Researcher: A glycine, with no side chain to shield its backbone, sits beside a proline at this site on FeoA, an iron transport protein from Burkholderiales. The binder is a nanobody, numbered sequentially rather than by an antibody scheme.

The target sequence: MNGAAAAAISLDQLPSHQWATVLDVSRPDEAEERELVLRLTEIGFVPGEVVRIVASGVPGREPLAVRLGHTTFALRRHEAALVRVLPGAAGHG

The starting nanobody: QVQLQESGGGLVQAGGSLRLSCAASGYTDSINLMGWYRQAPGKEREFVAAIISNGYTGYADSVKGRFTISRDNAKNTVYLQMNSLKPEDTAVYYCAATVRIGGLRRYWGQGTQVTVSS

The predicted pose of the binder on its target:
């Protein structure tokens, strides 16, 4: 794998235990998903925030346990799919 | 406490190229993300490209392969090289920076208009 080349992916596709940086929350066409985007933004899924999937790497498992900064939230995969991330997080130790 | 100054926008024919610049000044040591977002008339602002402090870059699918973000750390400046421009790229392009100090702070530039004529 190219260690320096990271592609933006949706949060639901982020491997477990890998840190990433939020880039954006996608703008959906449907009104119900727009309300979900507002809620995700309000709880802290904003550009520059750091995230990690803290559940095991078992595919298909829901809800995902998502660490956002210092707080953990449960997201369904379709909710996580709205969050665009870039694997990698500066300053994380 | 971060100021962002954009430049490089303009009118260009489809298939052409533009290079946007965004110079950051002020309290720049804690910037963890710099990037470009755009807003077309009647639409919400959308992500275009970003570079995070470890040097990794990310792109929206609609611009991947055509746009390249880069950074000159000595000048605290990011660039967006836009090639193979399409009328759909017409928008106001905003530079943004996210600073991590206890919490996140976001700063936006004034925006620069990019117009791609067919």
């Amino acid at each position: 794998m190219n260690g320096a080349a990271a592609a933006a992916i949706s949060l639901d596709q982020l491997p477990s235990h890998q840190w990433a940086t939020v880039l954006d929350v996608s703008r959906p066409d449907e009104a119900e998903e727009r309300e979900l985007v507002l809620r995700l933004t309000e709880i802290g899924f904003v550009p520059g925030e750091v995230v990690r999937i803290v559940a095991s790497g078992v595919p298909g498992r829901e809800p995902l346990a998502v660490r956002l900064g210092h707080t953990t939230f449960a997201l369904r995969r379709h909710e996580a799919a709205l969050v665009r991330v870039l694997p990698g997080a500066a300053g994380h130790g | 406490q971060v100021q962002l100054q954009e430049s490089g926008g303009g009118l260009v024919q489809a298939g052409g190229s533009l290079r946007l610049s965004c110079a950051a000044s002020g309290y720049t040591d804690s910037i963890n993300l710099m990037g470009w977002y755009r807003q077309a008339p009647g639409k919400e602002r959308e992500f275009v490209a970003a570079i995070i402090s470890n040097g990794y870059t990310g792109y929206a699918d609609s611009v991947k392969g055509r746009f390249t973000i880069s950074r000159d750390n000595a000048k605290n400046t990011v660039y967006l090289q836009m090639n193979s421009l399409k009328p759909e790229d017409t928008a106001v392009y905003y530079c943004a920076a996210t600073v991590r100090i206890g919490g996140l702070r976001r700063y936006w530039g004034q925006g620069t208009q990019v117009t791609v004529s067919s």

Modeller: Every structure and outcome here comes from computation, not from measurement at the bench. That glycine is the target's Gly48. The nanobody's Asn32, Leu33, Thr98 and Leu104 gather around it, while Arg106 rests on the neighbouring Pro47. Framework residues Tyr37 and Phe47 meet the target's Leu23, and Ile52 and Tyr56 in CDR2 meet its Leu86.

Researcher: How would you classify alanine in place of the nanobody's Ser53: enhancing, neutral or detrimental?

Modeller: Neutral, in the prediction. This CDR2 serine only grazes the target's Ala90, and alanine makes no lasting contact, so the hydroxyl seems to contribute little. The starting design remains the running best.

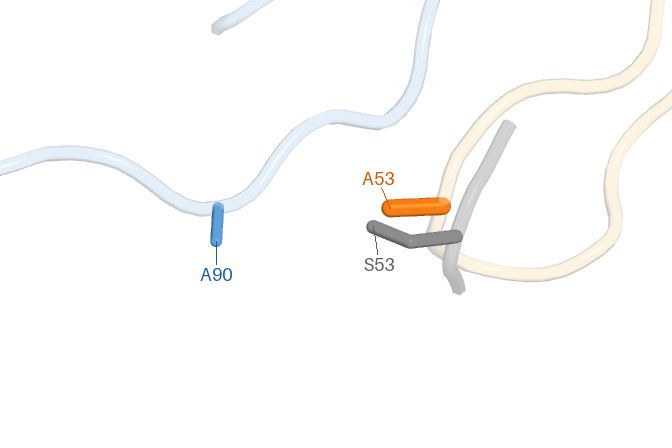
Alanine in place of Ser53 near the target's Ala90, with the old side chain gray, the new one orange and target residues blue. Each close-up shows one of several predicted models, with close polar atoms joined by dashes; some don't hold up in repeat predictions, and the text doesn't count them.

Researcher: Tell me if aspartate in place of Ala50 compromises binding.

Modeller: Yes, predicted binding suffers badly, and the variant has no reliable placement on the target. Ala50, in CDR2, lies just against the target's Leu23. A charge there would probably shed water without finding a partner.

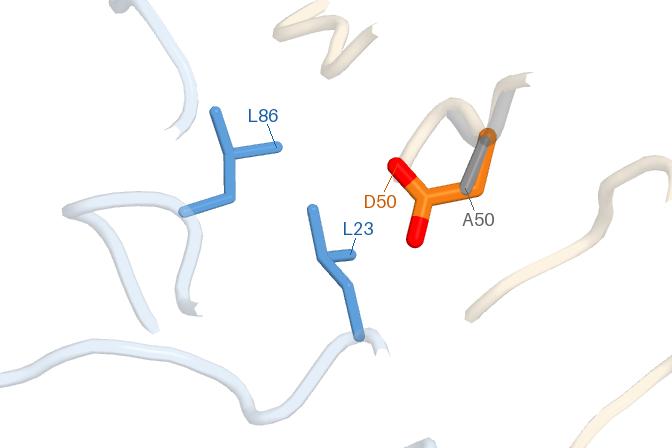
Aspartate in place of Ala50, overlaid on the earlier design's pose, with the target's Leu23 and Leu86.

Researcher: Which category fits valine in place of Thr98, in CDR3?

Modeller: Affinity-enhancing, as modelled, and it becomes the running best. Threonine hydrogen-bonds to the backbone of the target's Pro47 and lies against Gly48. Valine gives up the bond but keeps the Gly48 contact. With a methyl replacing the hydroxyl, it may be cheaper to bury against that flat patch.

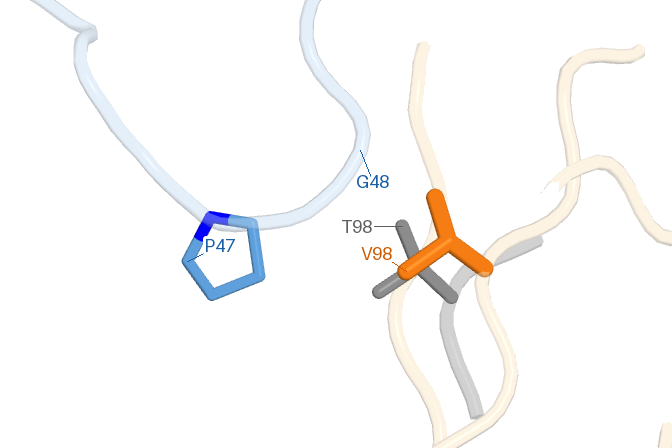
Valine in place of Thr98, beside the target's Pro47 and Gly48.

Researcher: True or false: compared with the running best, asparagine in place of Tyr56 changes binding very little.

Modeller: False; predicted binding improves, and this mutation is carried forward too. The CDR2 tyrosine leans on the target's Ala4, Ala6 and Leu86. Asparagine still touches Ala6 and Leu86 and adds a hydrogen bond to the backbone of Pro87. A short amide seems to suit that exposed backbone better than a bulky ring.

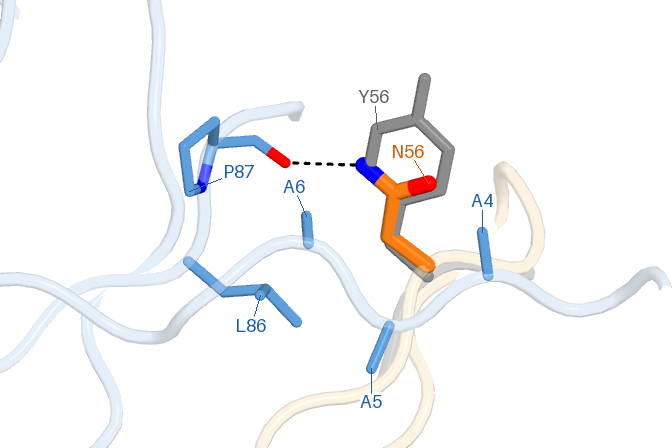
Asparagine in place of Tyr56, among the target's Ala4, Ala6, Leu86 and Pro87.

Researcher: Classify tryptophan in place of Tyr59, also in CDR2.

Modeller: Computed to be neutral, so it isn't adopted. Tyrosine just brushes the target's Ala8, whereas tryptophan covers Ala5 to Ala7 and pairs its backbone with Ala6 and Ala8. The nanobody's Asn56 and Thr57 also bond to the target's Ala4. But Phe47 loses the target's Arg84 and Asn56 loses Leu86, which may cancel the gains.

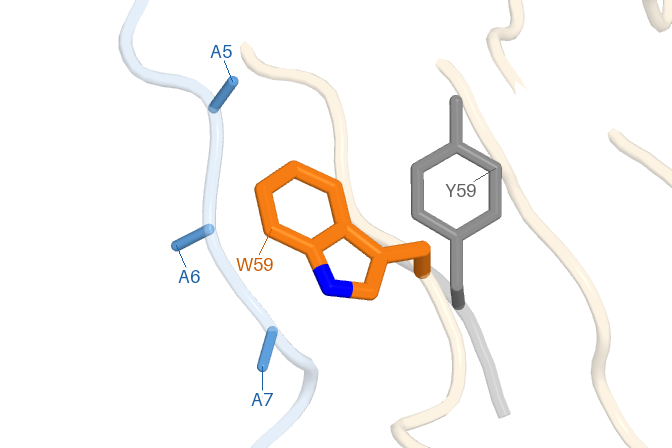
Tryptophan in place of Tyr59, along the target's Ala5, Ala6 and Ala7.

Researcher: Is binding compromised by aspartate in place of Asn32, aspartate in place of Ser53 and isoleucine in place of Val98, all together?

Modeller: Yes, severely in the prediction, with no dependable pose. In the running best, Asn32 and Val98 lie by the target's Gly48, and Ser53 by its Ala89 and Ala90. Acids near those uncharged residues could be costly, as could extra bulk at 98, but the effects can't be separated.

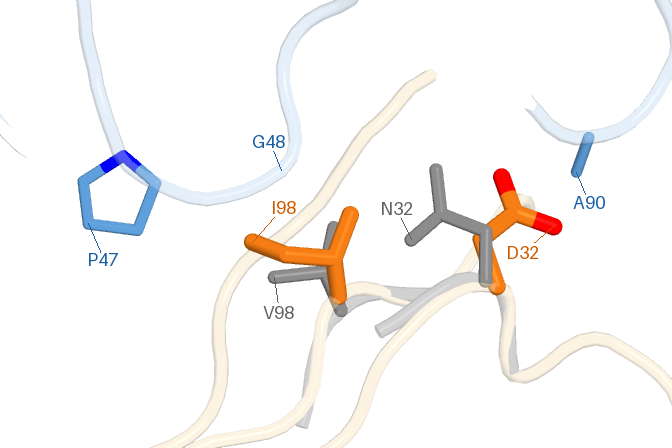
Isoleucine in place of Val98 and aspartate in place of Asn32, overlaid on the earlier pose near the target's Pro47, Gly48 and Ala90.

Researcher: Categorise asparagine in place of Leu33, valine in place of Ile52 and isoleucine in place of Ser53.

Modeller: Strongly affinity-reducing, as computed, and no convincing complex emerges. Leu33 skims the target's Leu23 and Gly48, Ile52 nestles against its Thr21, Leu86 and Gly88, and Ser53 is peripheral. Thinning that hydrophobic cover is a plausible cause, though no single mutation can be blamed.

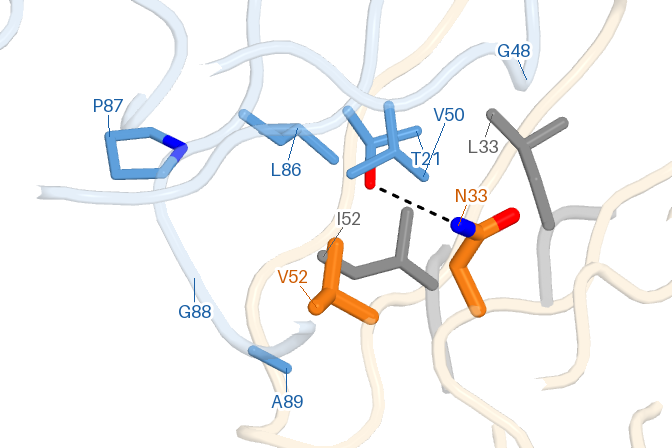
Valine in place of Ile52 and asparagine in place of Leu33, with the target's Thr21, Gly48, Leu86 and Gly88.

Researcher: True or false: glycine in place of Asn54 makes little difference.

Modeller: True, in the prediction. This CDR2 asparagine hardly reaches the target's Pro87 and Gly88, and glycine holds no contact, so little is lost. The running best stands.

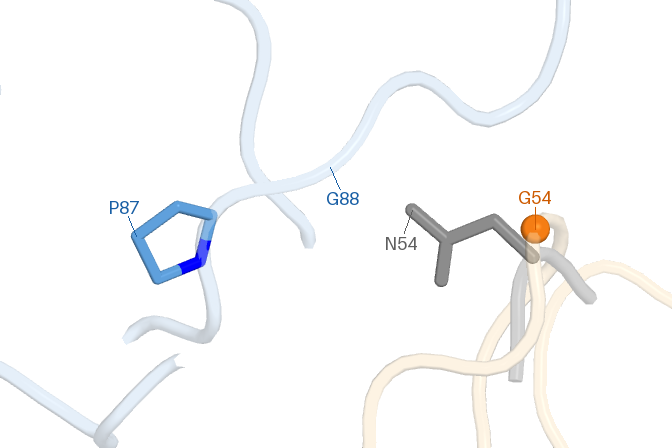
Glycine in place of Asn54, near the target's Pro87 and Gly88.

Researcher: Is aspartate in place of Arg106 enhancing, neutral or detrimental?

Modeller: Predicted to be detrimental. The CDR3 arginine lies across the target's Val46 and Pro47, probably using its long aliphatic stem. The short aspartate lets go of both, and firmer contact between the nanobody's Leu33 and the target's Gly48 doesn't compensate.

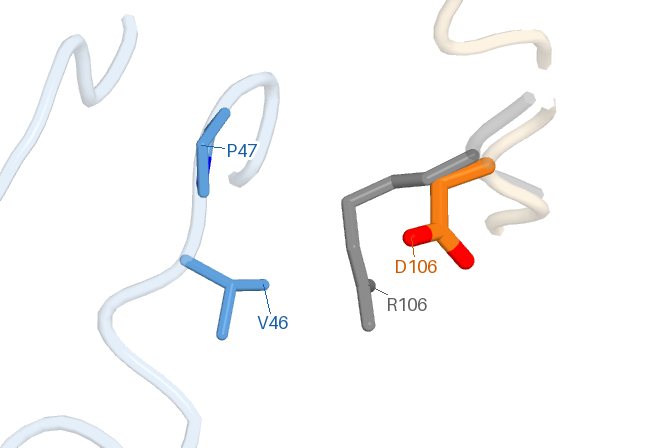
Aspartate in place of Arg106, by the target's Val46 and Pro47.

Researcher: Tell me whether putting threonine back in place of Val98 compromises binding.

Modeller: It does, in the model. Threonine still touches the target's Gly48, but its earlier hydrogen bond doesn't return, and the nanobody's Arg106 slips off the target's Val46. That supports a preference for a nonpolar side chain here.

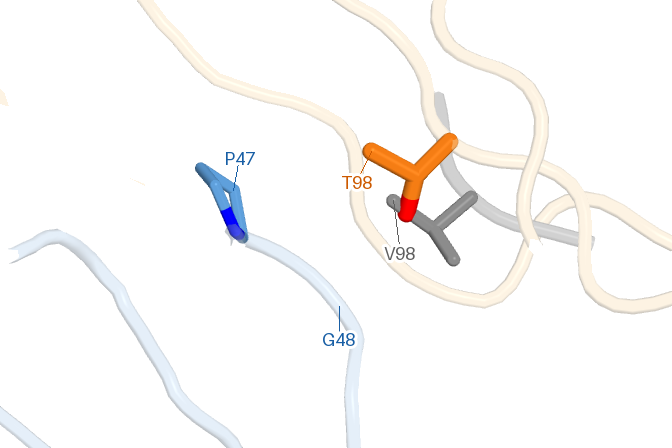
Threonine in place of Val98, beside the target's Pro47 and Gly48.

Researcher: How do you categorise threonine in place of Ile52, alanine in place of Gly58 and tyrosine in place of Arg100?

Modeller: Sharply affinity-reducing by prediction, without a trustworthy pose. Ile52 normally sits against the target's Thr21, Leu86 and Gly88, while Gly58 only grazes its Leu86, and Arg100 its Glu49, Val50 and Ala90. Losing the isoleucine's hydrophobic bulk may matter, but this variant doesn't isolate it.

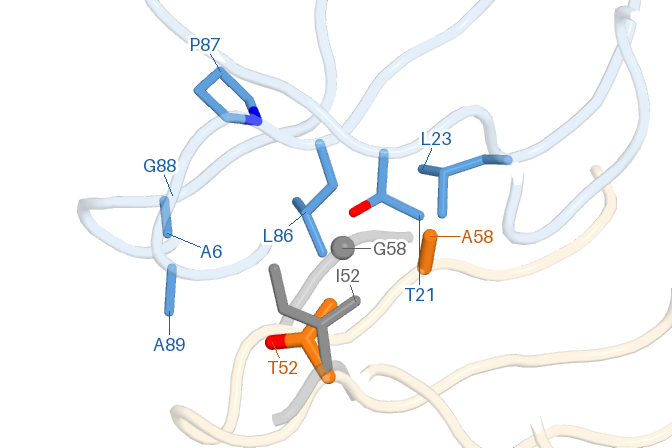
Threonine in place of Ile52 and alanine in place of Gly58, with the target's Thr21, Leu23 and Leu86.

Researcher: True or false: tryptophan in place of Arg106 leaves binding much the same.

Modeller: False; modelled binding deteriorates. Tryptophan keeps the target's Val46 and trades packing against Pro47 for a hydrogen bond to its backbone, while the nanobody's Leu33 settles on the target's Gly48. The contacts don't readily explain the decline, though arginine's flexibility or charge may be missed.

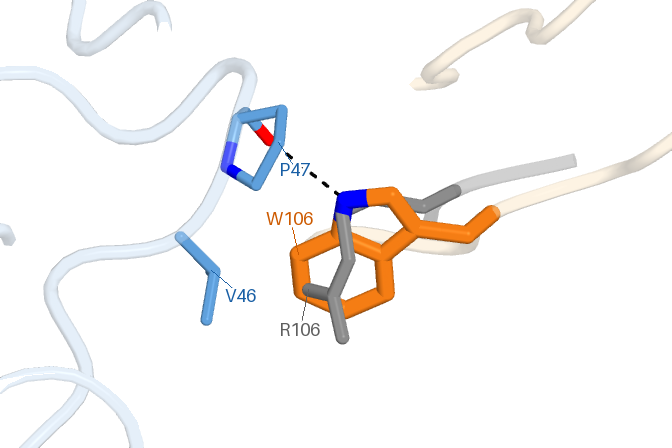
Tryptophan in place of Arg106, against the target's Val46 and Pro47.

Researcher: Classify alanine in place of Gly58 on its own.

Modeller: Detrimental, as computed. The methyl presses on the target's Leu86, which glycine only brushes, and the nanobody's Leu33 again engages the target's Gly48. Added contact evidently isn't enough; CDR2 may need the room or backbone freedom that glycine gives.

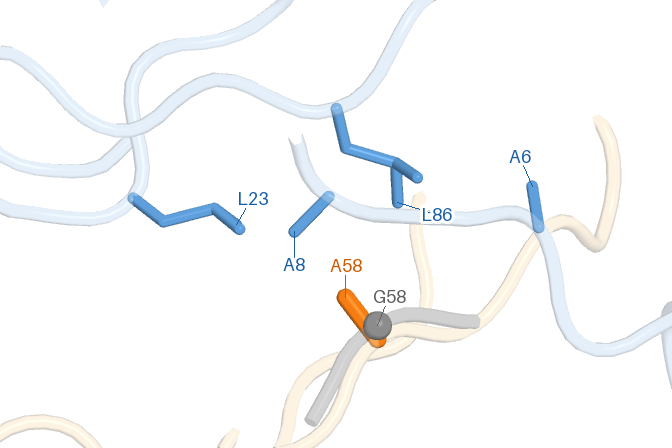
Alanine in place of Gly58, near the target's Ala6, Ala8, Leu23 and Leu86.

Researcher: Does combining alanine in place of Ser53, glycine in place of Asn54 and tryptophan in place of Tyr59 compromise binding?

Modeller: It doesn't; it strengthens predicted binding and gives a new running best, although each mutation alone is neutral. Ala53 now rests on the target's Ala90, Gly54 lies loosely near its Gly3, and Trp59 covers its Ala5 to Ala7, pairing backbones with Ala6 and Ala8. The nanobody's Phe47 and Asn56 give up the target's Arg84 and Leu86 but bond to its Asp24 and Ala4, respectively. Perhaps the smaller residues help the loop accommodate that pairing, but the credit belongs to the set.

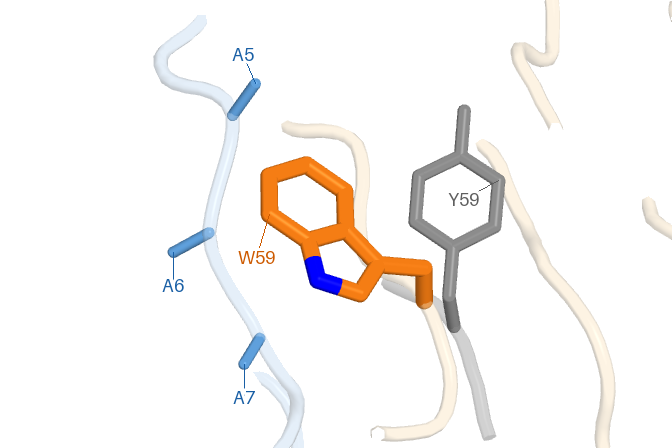
Tryptophan in place of Tyr59 in the combined variant, along the target's Ala5, Ala6 and Ala7.

Researcher: Categorise tyrosine in place of Gly55, methionine in place of Trp59 and leucine in place of Arg106.

Modeller: Heavily affinity-reducing in the prediction, with no settled pose. The variant adds bulk near the target's Gly3, removes the ring covering its Ala5 to Ala7, and shortens the side chain on its Val46 and Pro47. Any of these could be responsible.

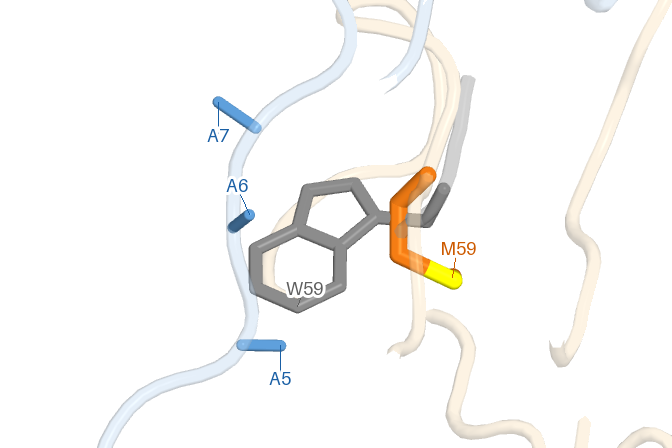
Methionine in place of Trp59, with the target's Ala5, Ala6 and Ala7.

Researcher: True or false: isoleucine in place of Thr57 has little effect.

Modeller: False; computed binding weakens. Both residues make the same backbone hydrogen bonds from CDR2 to the target's Ala4 and Ala6, so the contacts leave the loss unexplained.

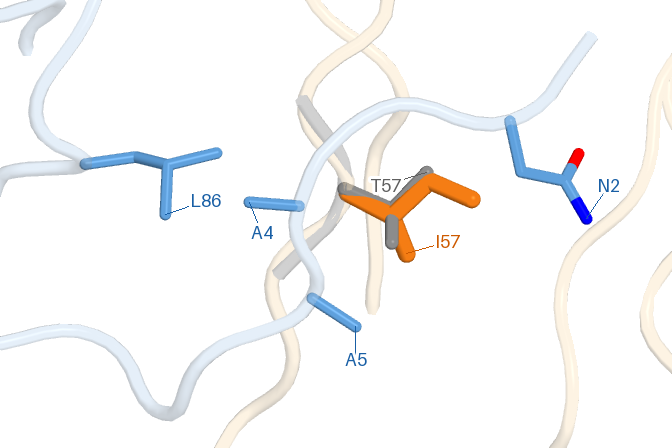
Isoleucine in place of Thr57, near the target's Asn2, Ala4, Ala5 and Leu86.

Researcher: How would you class phenylalanine in place of Ala53, methionine in place of Thr57 and isoleucine in place of Trp59?

Modeller: Detrimental, as modelled. Phe53 holds the target's Ala90 more loosely. Met57 reaches its Asn2, Gly3 and Ala5 but loses the backbone bond to Ala4, and Ile59 retains only a slight touch on Ala8. The nanobody's Asn32 and Leu33 also release the target's Gly48. Weaker backbone pairing is a possible cause, despite new contacts elsewhere.

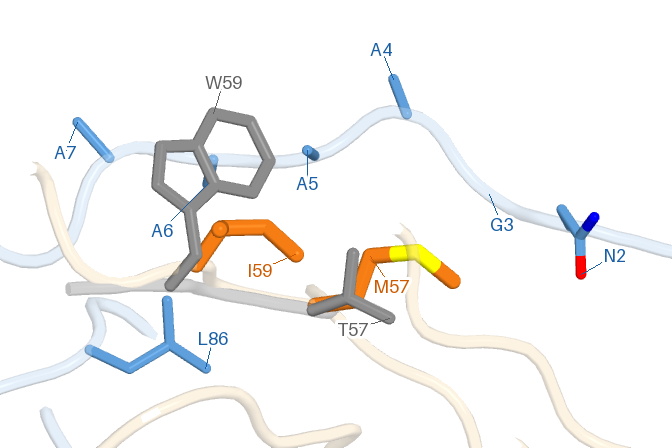
Methionine in place of Thr57 and isoleucine in place of Trp59, along the target's Asn2 to Ala7.

Researcher: Tell me if tyrosine in place of Val98 compromises binding.

Modeller: Yes, predicted binding falls. The ring spans the target's Pro47 as well as Gly48, and the nanobody's Arg100 gains a salt bridge to the target's Glu49. However, Tyr37, Phe47 and Arg106 lose contacts with the target's Leu23, Asp24 and Val46, respectively. The bulk seems to unseat its neighbours.

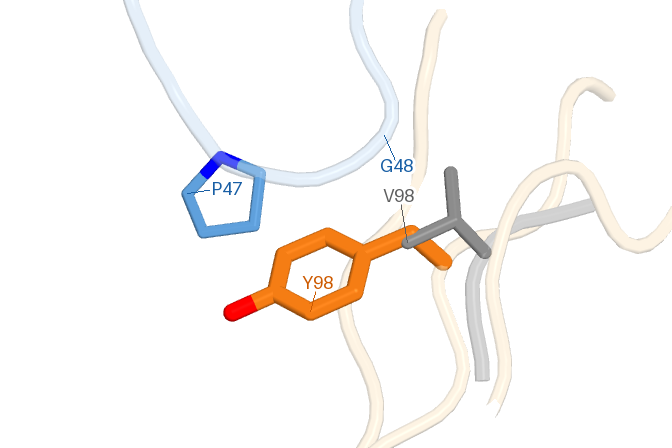
Tyrosine in place of Val98, over the target's Pro47 and Gly48.

Researcher: Categorise serine in place of Ala53, tyrosine in place of Gly58 and glycine in place of Arg106.

Modeller: Greatly affinity-reducing, by prediction, and no credible pose remains. Tyrosine probably crowds the target's Ala6 and Leu86, glycine has no side chain to cover its Val46 and Pro47, and serine brings a hydroxyl near its Ala90. Positions 58 and 106 are sensitive individually, but their shares here are unknown.

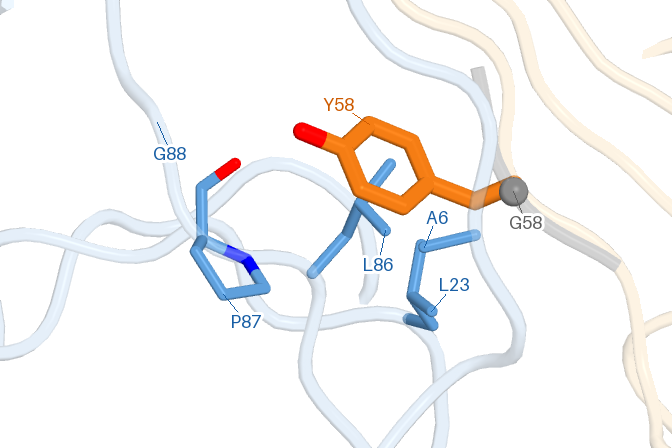
Tyrosine in place of Gly58, overlaid on the earlier pose, with the target's Ala6, Leu23 and Leu86.

Researcher: Which design comes out best overall?

Modeller: The one carrying Ala53, Gly54, Asn56, Trp59 and Val98. Its predicted binding is far better than the starting design's, though the modelled interface is only moderately certain.

Its sequence: QVQLQESGGGLVQAGGSLRLSCAASGYTDSINLMGWYRQAPGKEREFVAAIIAGGNTGWADSVKGRFTISRDNAKNTVYLQMNSLKPEDTAVYYCAAVVRIGGLRRYWGQGTQVTVSS

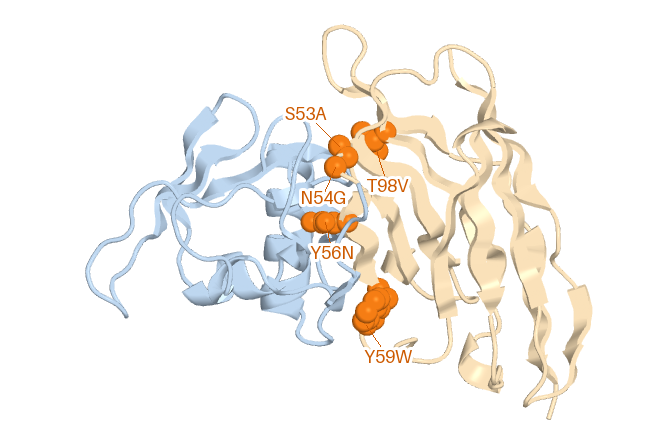
The final complex, with the target pale blue, the nanobody pale orange and side chains that differ from the start as orange spheres.

Researcher: So what does this target want from a binder?

Modeller: The predictions favor close, mostly nonpolar cover combined with hydrogen bonds to exposed backbone. Over the target's Val46, Pro47 and Gly48, they favor a compact valine at nanobody position 98 and a long, flexible arginine at 106. The nanobody's Asn32, Leu33, Tyr37, Phe47 and Ile52 carry the interface across the target's Gly48, Leu23 and Leu86, though none is tested alone.

Along the target's alanine-rich N-terminal strand, they favor a short amide at nanobody position 56, threonine at 57, glycine at 58, and tryptophan at 59 accompanied by small residues at 53 and 54. They disfavor an acid at 50 or 106, threonine or tyrosine at 98, isoleucine at 57, tryptophan at 106, and even an added methyl at 58.